Fitting a nanobody to a Streptomyces carrier domain

The nanobody covers a mostly helical surface of a carrier domain-containing protein from Streptomyces, where hydrophobic side chains lie among polar ones and the two ends of the chain come near. All structures and outcomes here are model predictions rather than laboratory measurements.

The target sequence is: MSTRHLAGDGSSNLEEIVLGVVAEVVRTDSVTPGDSFYDLGGTSLQAVRICTRLGPRLGTDISPDTLFESGDLAEFIQAIAAAWA

The starting nanobody is: QVQLVESGGGLVQPGGSLRLSCAASGIIGIVISVGWYRQAPGKQRELVARSFSEDLINYADSVKGRFTISRDNDKSTVYLQMNSLKPEDTAVYYCNIREEDPRTGRLRESWGQGTQVTVSS

Co-folded model of the target and the binder:
């Protein structure tokens, strides 16, 4: 858990939250922004579980389609940030 | 409790510049984003700029290329540099922080009181 401060260093707290949830659901020790959900062996059910966990934490609906359409988790994080009103 | 205090607003001619500041205190959660919103009379509050990190920033289309959000970690302050100001930019500007509440793990959103920006000839 990062200490509170306003400026990012090269990764965002959004990134840390998203990658943490992905790692929990796909049951792996670590996940990086460059990892592909498909290459991690992610299933349709896991995509739904990831988005269901992220929505309440981030205050926005996140479609599993957003995850499926992302080539890697960095793209997923960018899509979340862009859609966040 | 988070407190956000905006300053730097004022009256400016079209084409002019202003720099808004937002001093933040009392942050106890994980900050997810910081941002600026604005509200003109009779309109809904709208996003101006939101930053998740120095490398992940969203701007409203109407301000891209003219406005720049930035931060000073040492001062816990968020800035909005506003250049090439237009009458359409006239609004009350609000600082916003979204953080993960350490007690519930859910999103917590905090707002400042706002600072008036008026762009008129």
């Amino acid at each position: 858990m990062s200490t509170r401060h306003l400026a990012g260093d090269g990764s965002s707290n959004l990134e840390e939250i998203v990658l943490g949830v992905v790692a929990e659901v796909v049951r792996t020790d670590s996940v990086t922004p460059g990892d592909s959900f498909y290459d991690l062996g992610g299933t349709s059910l896991q995509a739904v579980r990831i988005c269901t966990r992220l929505g309440p934490r981030l205050g926005t609906d996140i479609s599993p389609d957003t995850l499926f359409e992302s080539g890697d988790l960095a793209e997923f994080i960018q899509a979340i940030a862009a859609a966040w009103a | 409790q988070v407190q956000l205090v905006e300053s730097g607003g004022g009256l400016v001619q079209p084409g002019g510049s202003l720099r808004l500041s937002c001093a933040a205190s009392g942050i106890i959660g994980i900050v997810i984003s910081v941002g600026w919103y604005r509200q003109a009379p009779g309109k809904q509050r709208e996003l101006v700029a939101r930053s998740f990190s120095e490398d992940l920033i969203n701007y409203a289309d109407s301000v891209k290329g003219r406005f720049t959000i930035s931060r000073d970690n040492d001062k816990s302050t968020v800035y909005l540099q506003m250049n090439s100001l237009k009458p359409e930019d006239t609004a009350v500007y609000y600082c916003n922080i979204r953080e993960e509440d350490p007690r519930t793990g859910r999103l917590r959103e905090s707002w400042g009181q706002g600072t008036q920006v008026t762009v008129s000839s």

Numbering is sequential along each chain and follows no antibody scheme. Each candidate carries mutations in the binder and is compared with the parent sequence, the best design so far.

The first candidate has lysine in place of Gly29, which grazes target Arg4, and valine in place of Phe52, a CDR2 residue lying against target Leu14, Ala81 and Trp84. The modelled interaction gets weaker, and the parent stays. No reliable pose emerges, but valine may be too small to span the hydrophobic patch.

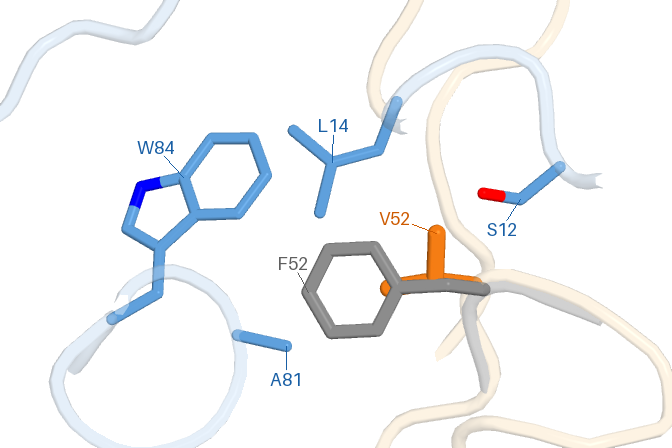
Valine in place of Phe52, laid onto the parent's pose near target Leu14, Ala81 and Trp84, with the old side chain gray, the new one orange and the target blue. In every panel, a dashed line is a polar contact in that particular model; the text goes by what most predictions agree on, which may be fewer bonds.

Next comes arginine in place of Ile30, which rests on target Asn13 from CDR1, with asparagine in place of Gly105, which brushes target Arg57 from CDR3. The modelled interaction gets stronger, and this becomes the parent. Arg30 keeps the Asn13 contact and forms a salt bridge with target Glu16, plausibly outweighing repulsion from nearby Arg57. Asn105 adds little contact, while binder Leu107 gains a backbone hydrogen bond with target Pro56.

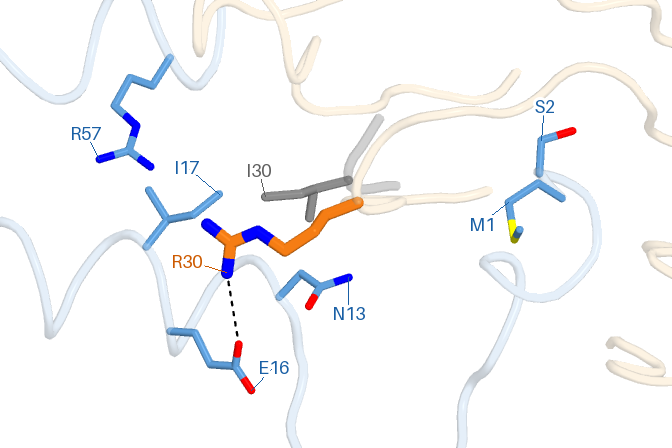
Arginine in place of Ile30, near target Asn13, Glu16 and Arg57.

Another candidate puts leucine in place of both Val31 and Phe52. Val31 touches target Leu6 and makes a backbone hydrogen bond to Asn13, while Phe52 covers its hydrophobic patch. The result is a much weaker modelled interaction, so both mutations are dropped. The binder cannot be placed with confidence; perhaps leucine is a poor substitute for a flat ring.

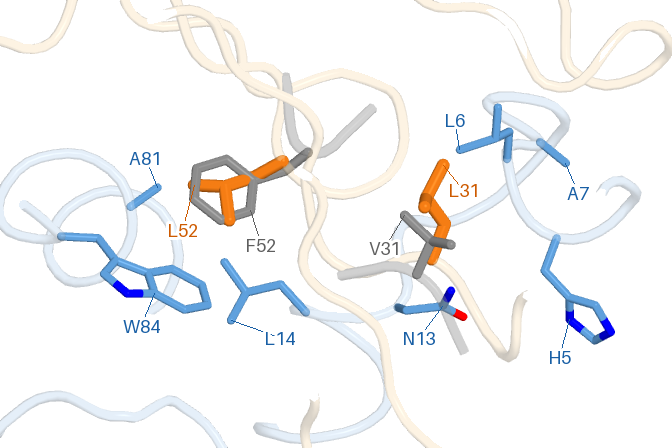
Leucine in place of Val31 and Phe52, laid onto the parent's pose near target Leu6, Asn13, Leu14 and Trp84.

Alanine in place of Ser33, which has no steady contact, comes with valine in place of Leu107, which bonds to target Pro56 and lies against Leu58 and Gly59. The modelled interaction strengthens, and both are kept. Ala33 remains free, whereas Val107 touches target Leu58 and Trp84 and bonds to the backbone of Arg57. Binder Arg50 and Arg106 also gain hydrogen bonds. The shorter, branched valine may help CDR3 settle against the target.

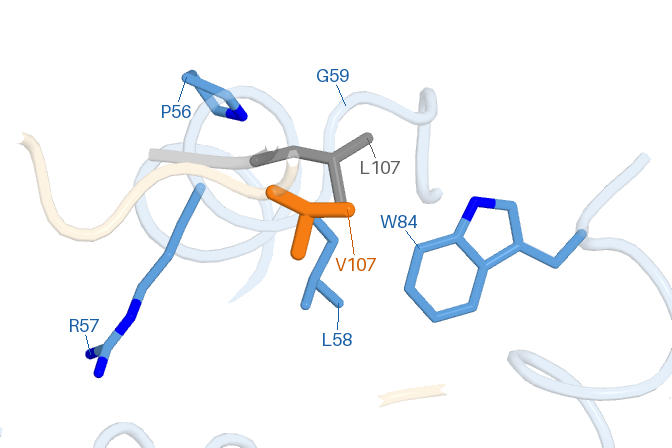
Valine in place of Leu107, beside target Arg57, Leu58 and Trp84.

The next candidate has lysine in place of Phe52, on the hydrophobic patch, and isoleucine in place of Leu56, which touches target Ala81. The modelled interaction gets far weaker, leaving the parent unchanged. There is no dependable pose to inspect, though burying a charge among hydrophobic residues would probably be costly.

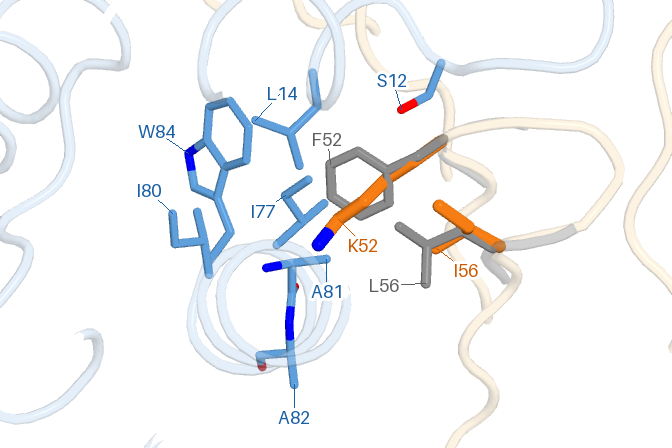
Lysine in place of Phe52 and isoleucine in place of Leu56, laid onto the parent's pose near target Leu14, Ala81 and Trp84.

Binder Arg50 rests on target Trp84 and hydrogen-bonds to the backbone of Ala81, Trp84 and Ala85. Isoleucine in place of Arg50 is paired with methionine in place of Leu56, the neighbor of target Ala81. A stronger modelled interaction makes this the new parent. Ile50 keeps only the Trp84 contact, and Met56 reaches target Ile77 as well as Ala81. Binder Arg106 and Val107 lose hydrogen bonds, but binder Asn58 and Arg98 gain them, to the backbone of target Ala81 and Leu58 respectively. A compact hydrophobic side chain may suit the tryptophan while leaving room for neighbors.

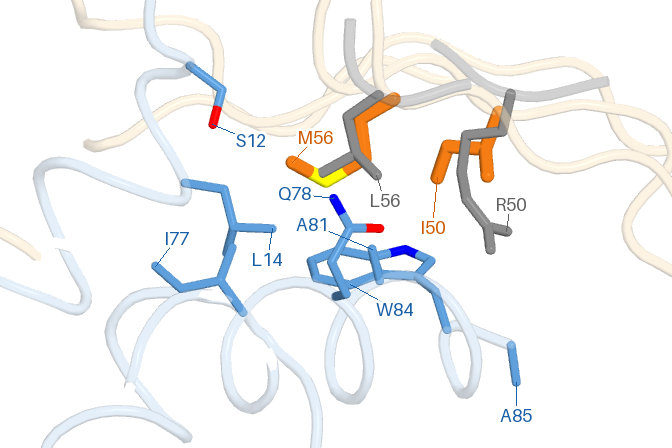
Isoleucine in place of Arg50 and methionine in place of Leu56, near target Ile77, Ala81 and Trp84.

Isoleucine in place of Arg30, the partner of target Glu16, is now combined with arginine in place of Ile50, beside target Trp84. The modelled interaction weakens sharply, and the parent stands. The salt bridge disappears, and although Arg50 bonds to the target backbone again, binder Tyr37 and Asn58 lose their hold on target Ala85 and Ala81. Either mutation could be responsible.

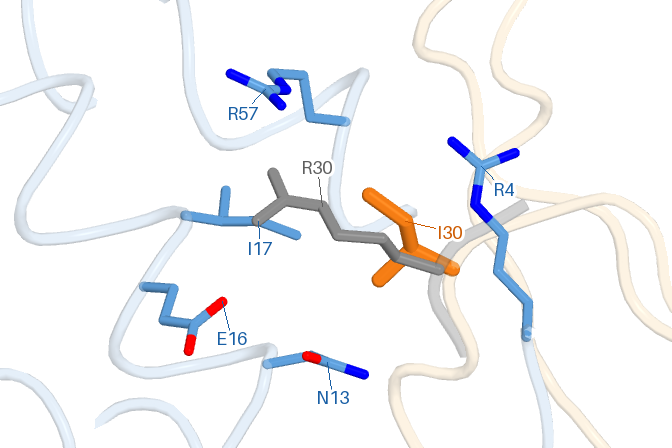
Isoleucine in place of Arg30, near target Asn13, Glu16 and Arg57.

A further candidate has leucine in place of both Ala33, which grazes target Trp84, and Arg106, which grazes target Pro56 and Arg57. The modelled interaction is essentially unchanged, so the parent is retained. Leu33 meets Trp84 and Leu106 meets Pro56, but binder Ile32 leaves target Leu14 and binder Tyr37 leaves target Ala85. Gains and losses seem to cancel.

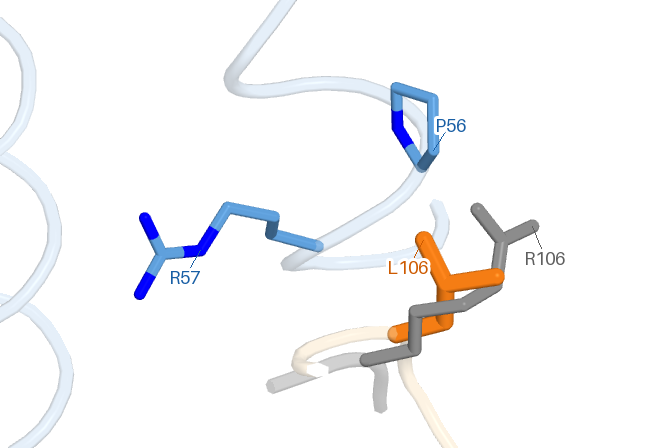
Leucine in place of Arg106, beside target Pro56 and Arg57.

Arginine in place of Val31, which contacts target Leu6 and Asn13, accompanies glutamate in place of Arg103, which has no lasting contact. Here the modelled interaction gets stronger, and the pair is carried forward. Arg31 keeps only the backbone hydrogen bond to Asn13, and Glu103 stays free. The pose shifts, bringing binder Ala33 onto target Trp84 and binder Asn105 onto target Arg57, while binder Met56 slips from target Ala81. The mutated residues' own contacts do not explain the gain.

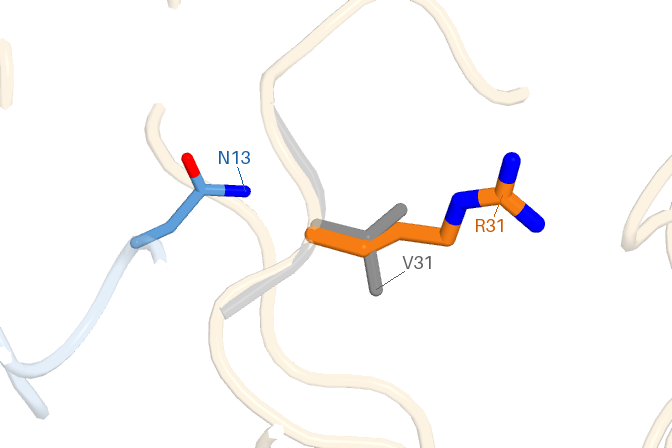
Arginine in place of Val31, near target Asn13, with the old binder laid onto the new pose.

Arginine in place of Ile50, against target Trp84, is next joined by aspartate in place of Asn58, which bonds to the backbone of target Ala81. The modelled interaction becomes much weaker, and neither is kept. Arg50 still touches Trp84, but Asp58 loses the hydrogen bond and binder Tyr37 loses its packing against target Ala85. Aspartate, unlike asparagine, normally cannot donate a hydrogen bond to a carbonyl, which may add to any cost of the arginine.

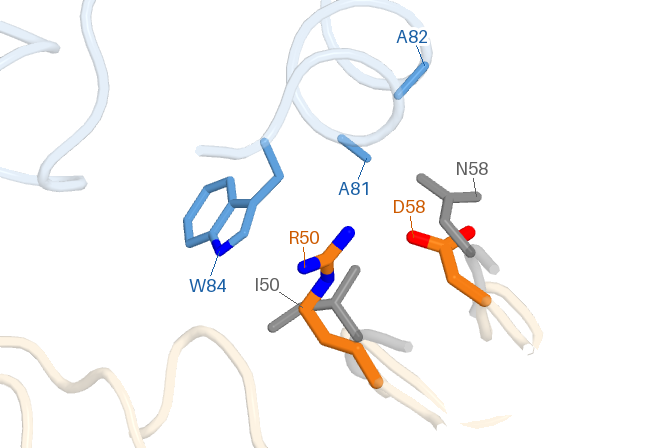
Arginine in place of Ile50 and aspartate in place of Asn58, near target Ala81 and Trp84.

The following candidate pairs arginine in place of Ile50, on target Trp84, with threonine in place of Ile57, which has no steady contact. It gives a weaker modelled interaction and is set aside. Thr57 stays clear of the target and Arg50 touches Trp84, yet the Tyr37 packing and Asn58 hydrogen bond on the binder are again lost. The recurrence suggests that the long, charged arginine disturbs these neighbors.

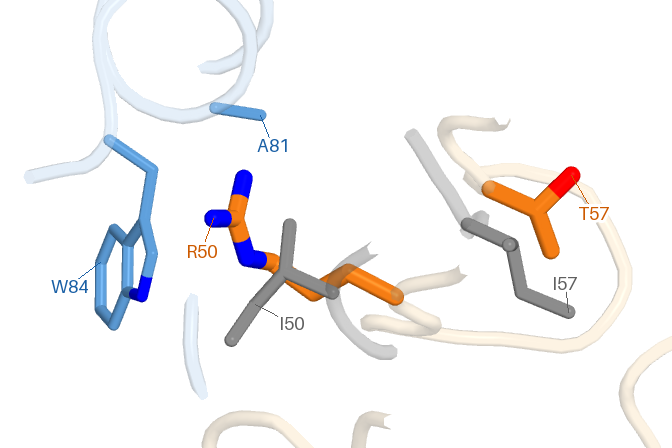
Arginine in place of Ile50 and threonine in place of Ile57, with target Ala81 and Trp84.

Leucine in place of Asp55, which touches target Arg4, comes with tyrosine in place of Met56, which skims target Ser12, Leu14, Ile77 and Ala81. The modelled interaction gets far weaker, and the parent stays. Leu55 loses contact. Tyr56 presses on target Ser12, Ile77, Gln78 and Ala81, but the pose shifts and binder Arg98 loses backbone bonds to target Leu58 and Ala85. The bulky ring may lever the binder out of position.

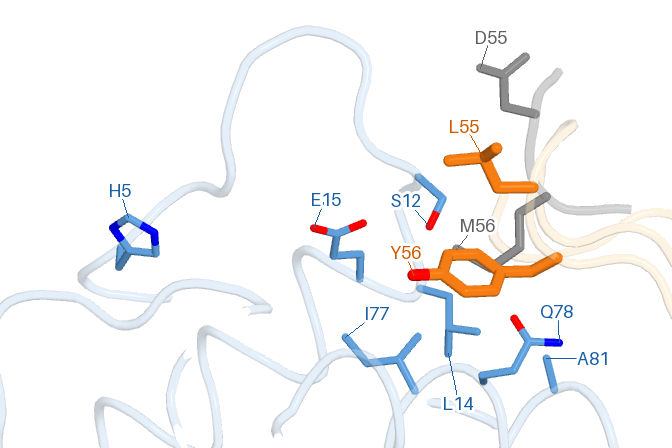
Leucine in place of Asp55 and tyrosine in place of Met56, near target Ser12, Ile77, Gln78 and Ala81.

Another candidate has tyrosine in place of both Phe52, on the hydrophobic patch, and Asn105, which touches and hydrogen-bonds to target Arg57. A large weakening of the modelled interaction rules it out. The binder adopts a different pose, with Tyr52 at target Val48, Pro64 and Asp65, and Tyr105 at target Thr43 and Ser44. The original patch may not accommodate even an added hydroxyl, although Tyr105 could also drive the move.

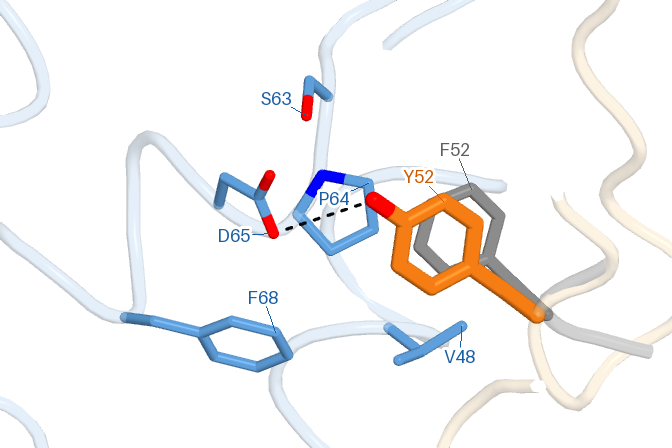
Tyrosine in place of Phe52, near target Val48, Pro64 and Asp65, with the old binder laid onto the new pose.

Glutamate in place of Arg31, which makes a backbone bond to target Asn13, is tried with tyrosine in place of Arg106, lightly touching target Pro56 and Arg57. The modelled interaction weakens, so the parent remains. Glu31 keeps the bond and Tyr106 lies against both its neighbors. However, the pose shifts, and binder Ala33 and Ile50 leave target Trp84, a loss that new packing by binder Ile32 apparently fails to offset.

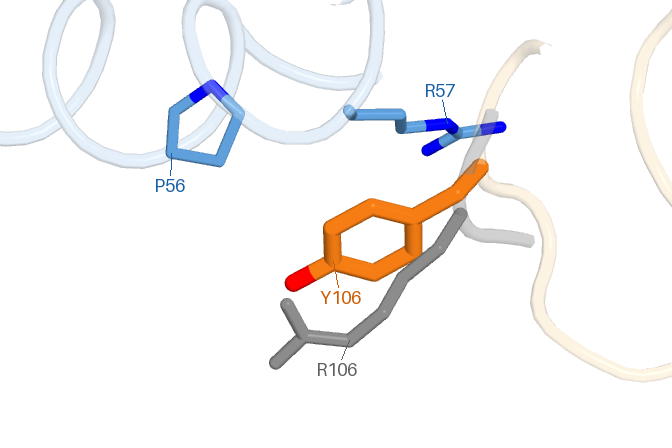
Tyrosine in place of Arg106, beside target Pro56 and Arg57.

Isoleucine in place of Arg30, salt-bridged to target Glu16, is combined with leucine in place of Val107, which bonds to target Pro56 and touches Leu58 and Gly59. The modelled interaction is weaker, and the candidate is discarded. In a shifted pose, Ile30 retains only target Asn13, Leu107 retains only target Leu58, and binder Asn105 loses its hydrogen bond. The missing salt bridge and looser CDR3 probably both contribute.

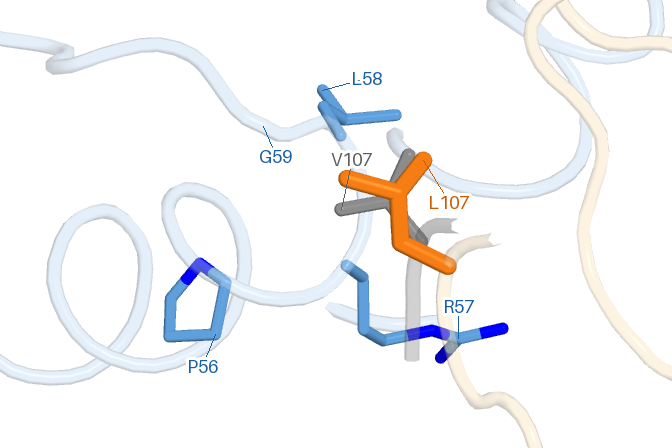
Leucine in place of Val107, beside target Pro56, Leu58 and Gly59.

Valine is then put in place of both Ile32, nestled against target Leu14, Ile17 and Leu58, and Ala33, which touches target Trp84. The modelled interaction gets much weaker, and the parent is kept. No trustworthy pose results. Shortening Ile32 may leave a cavity; since position 33 tolerated leucine earlier, added size there is a less convincing explanation.

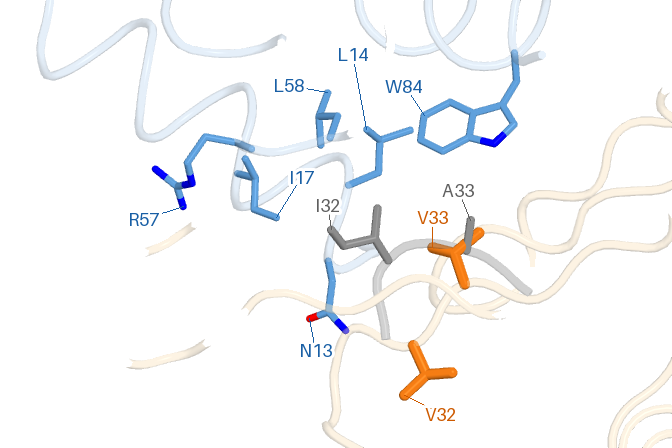
Valine in place of Ile32 and Ala33, laid onto the parent's pose near target Leu14, Ile17, Leu58 and Trp84.

The best design is therefore the candidate that introduced Arg31 and Glu103, inheriting Arg30, Ala33, Ile50, Met56, Asn105 and Val107. Its modelled interaction is far stronger than that of the starting nanobody, and its interface is predicted with moderate confidence.

Its sequence is: QVQLVESGGGLVQPGGSLRLSCAASGIIGRRIAVGWYRQAPGKQRELVAISFSEDMINYADSVKGRFTISRDNDKSTVYLQMNSLKPEDTAVYYCNIREEDPETNRVRESWGQGTQVTVSS

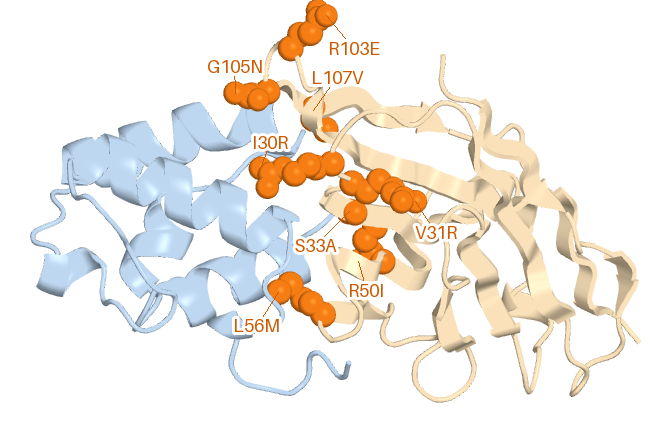
The whole final complex, with the target pale blue, the binder pale orange and side chains that differ from the start shown as orange spheres.

The predictions favor a binder that closely covers the hydrophobic surface of target Leu14, Ile17, Leu58, Ala81 and Trp84. On the binder, this means phenylalanine at 52, isoleucine at 32 and 50, and a compact valine at 107. Around that center they favor positive Arg30 facing target Glu16, negative Glu100 facing target Arg57, and hydrogen bonds to the target backbone from Tyr37, Asn58, Arg98 and Val107. They argue against replacing Phe52, shortening Ile32, restoring arginine at 50 or putting a bulky ring at 56. Because mutations always come in pairs, these preferences are inferences, best supported at positions 30, 50 and 52, where the pattern repeats with different partners.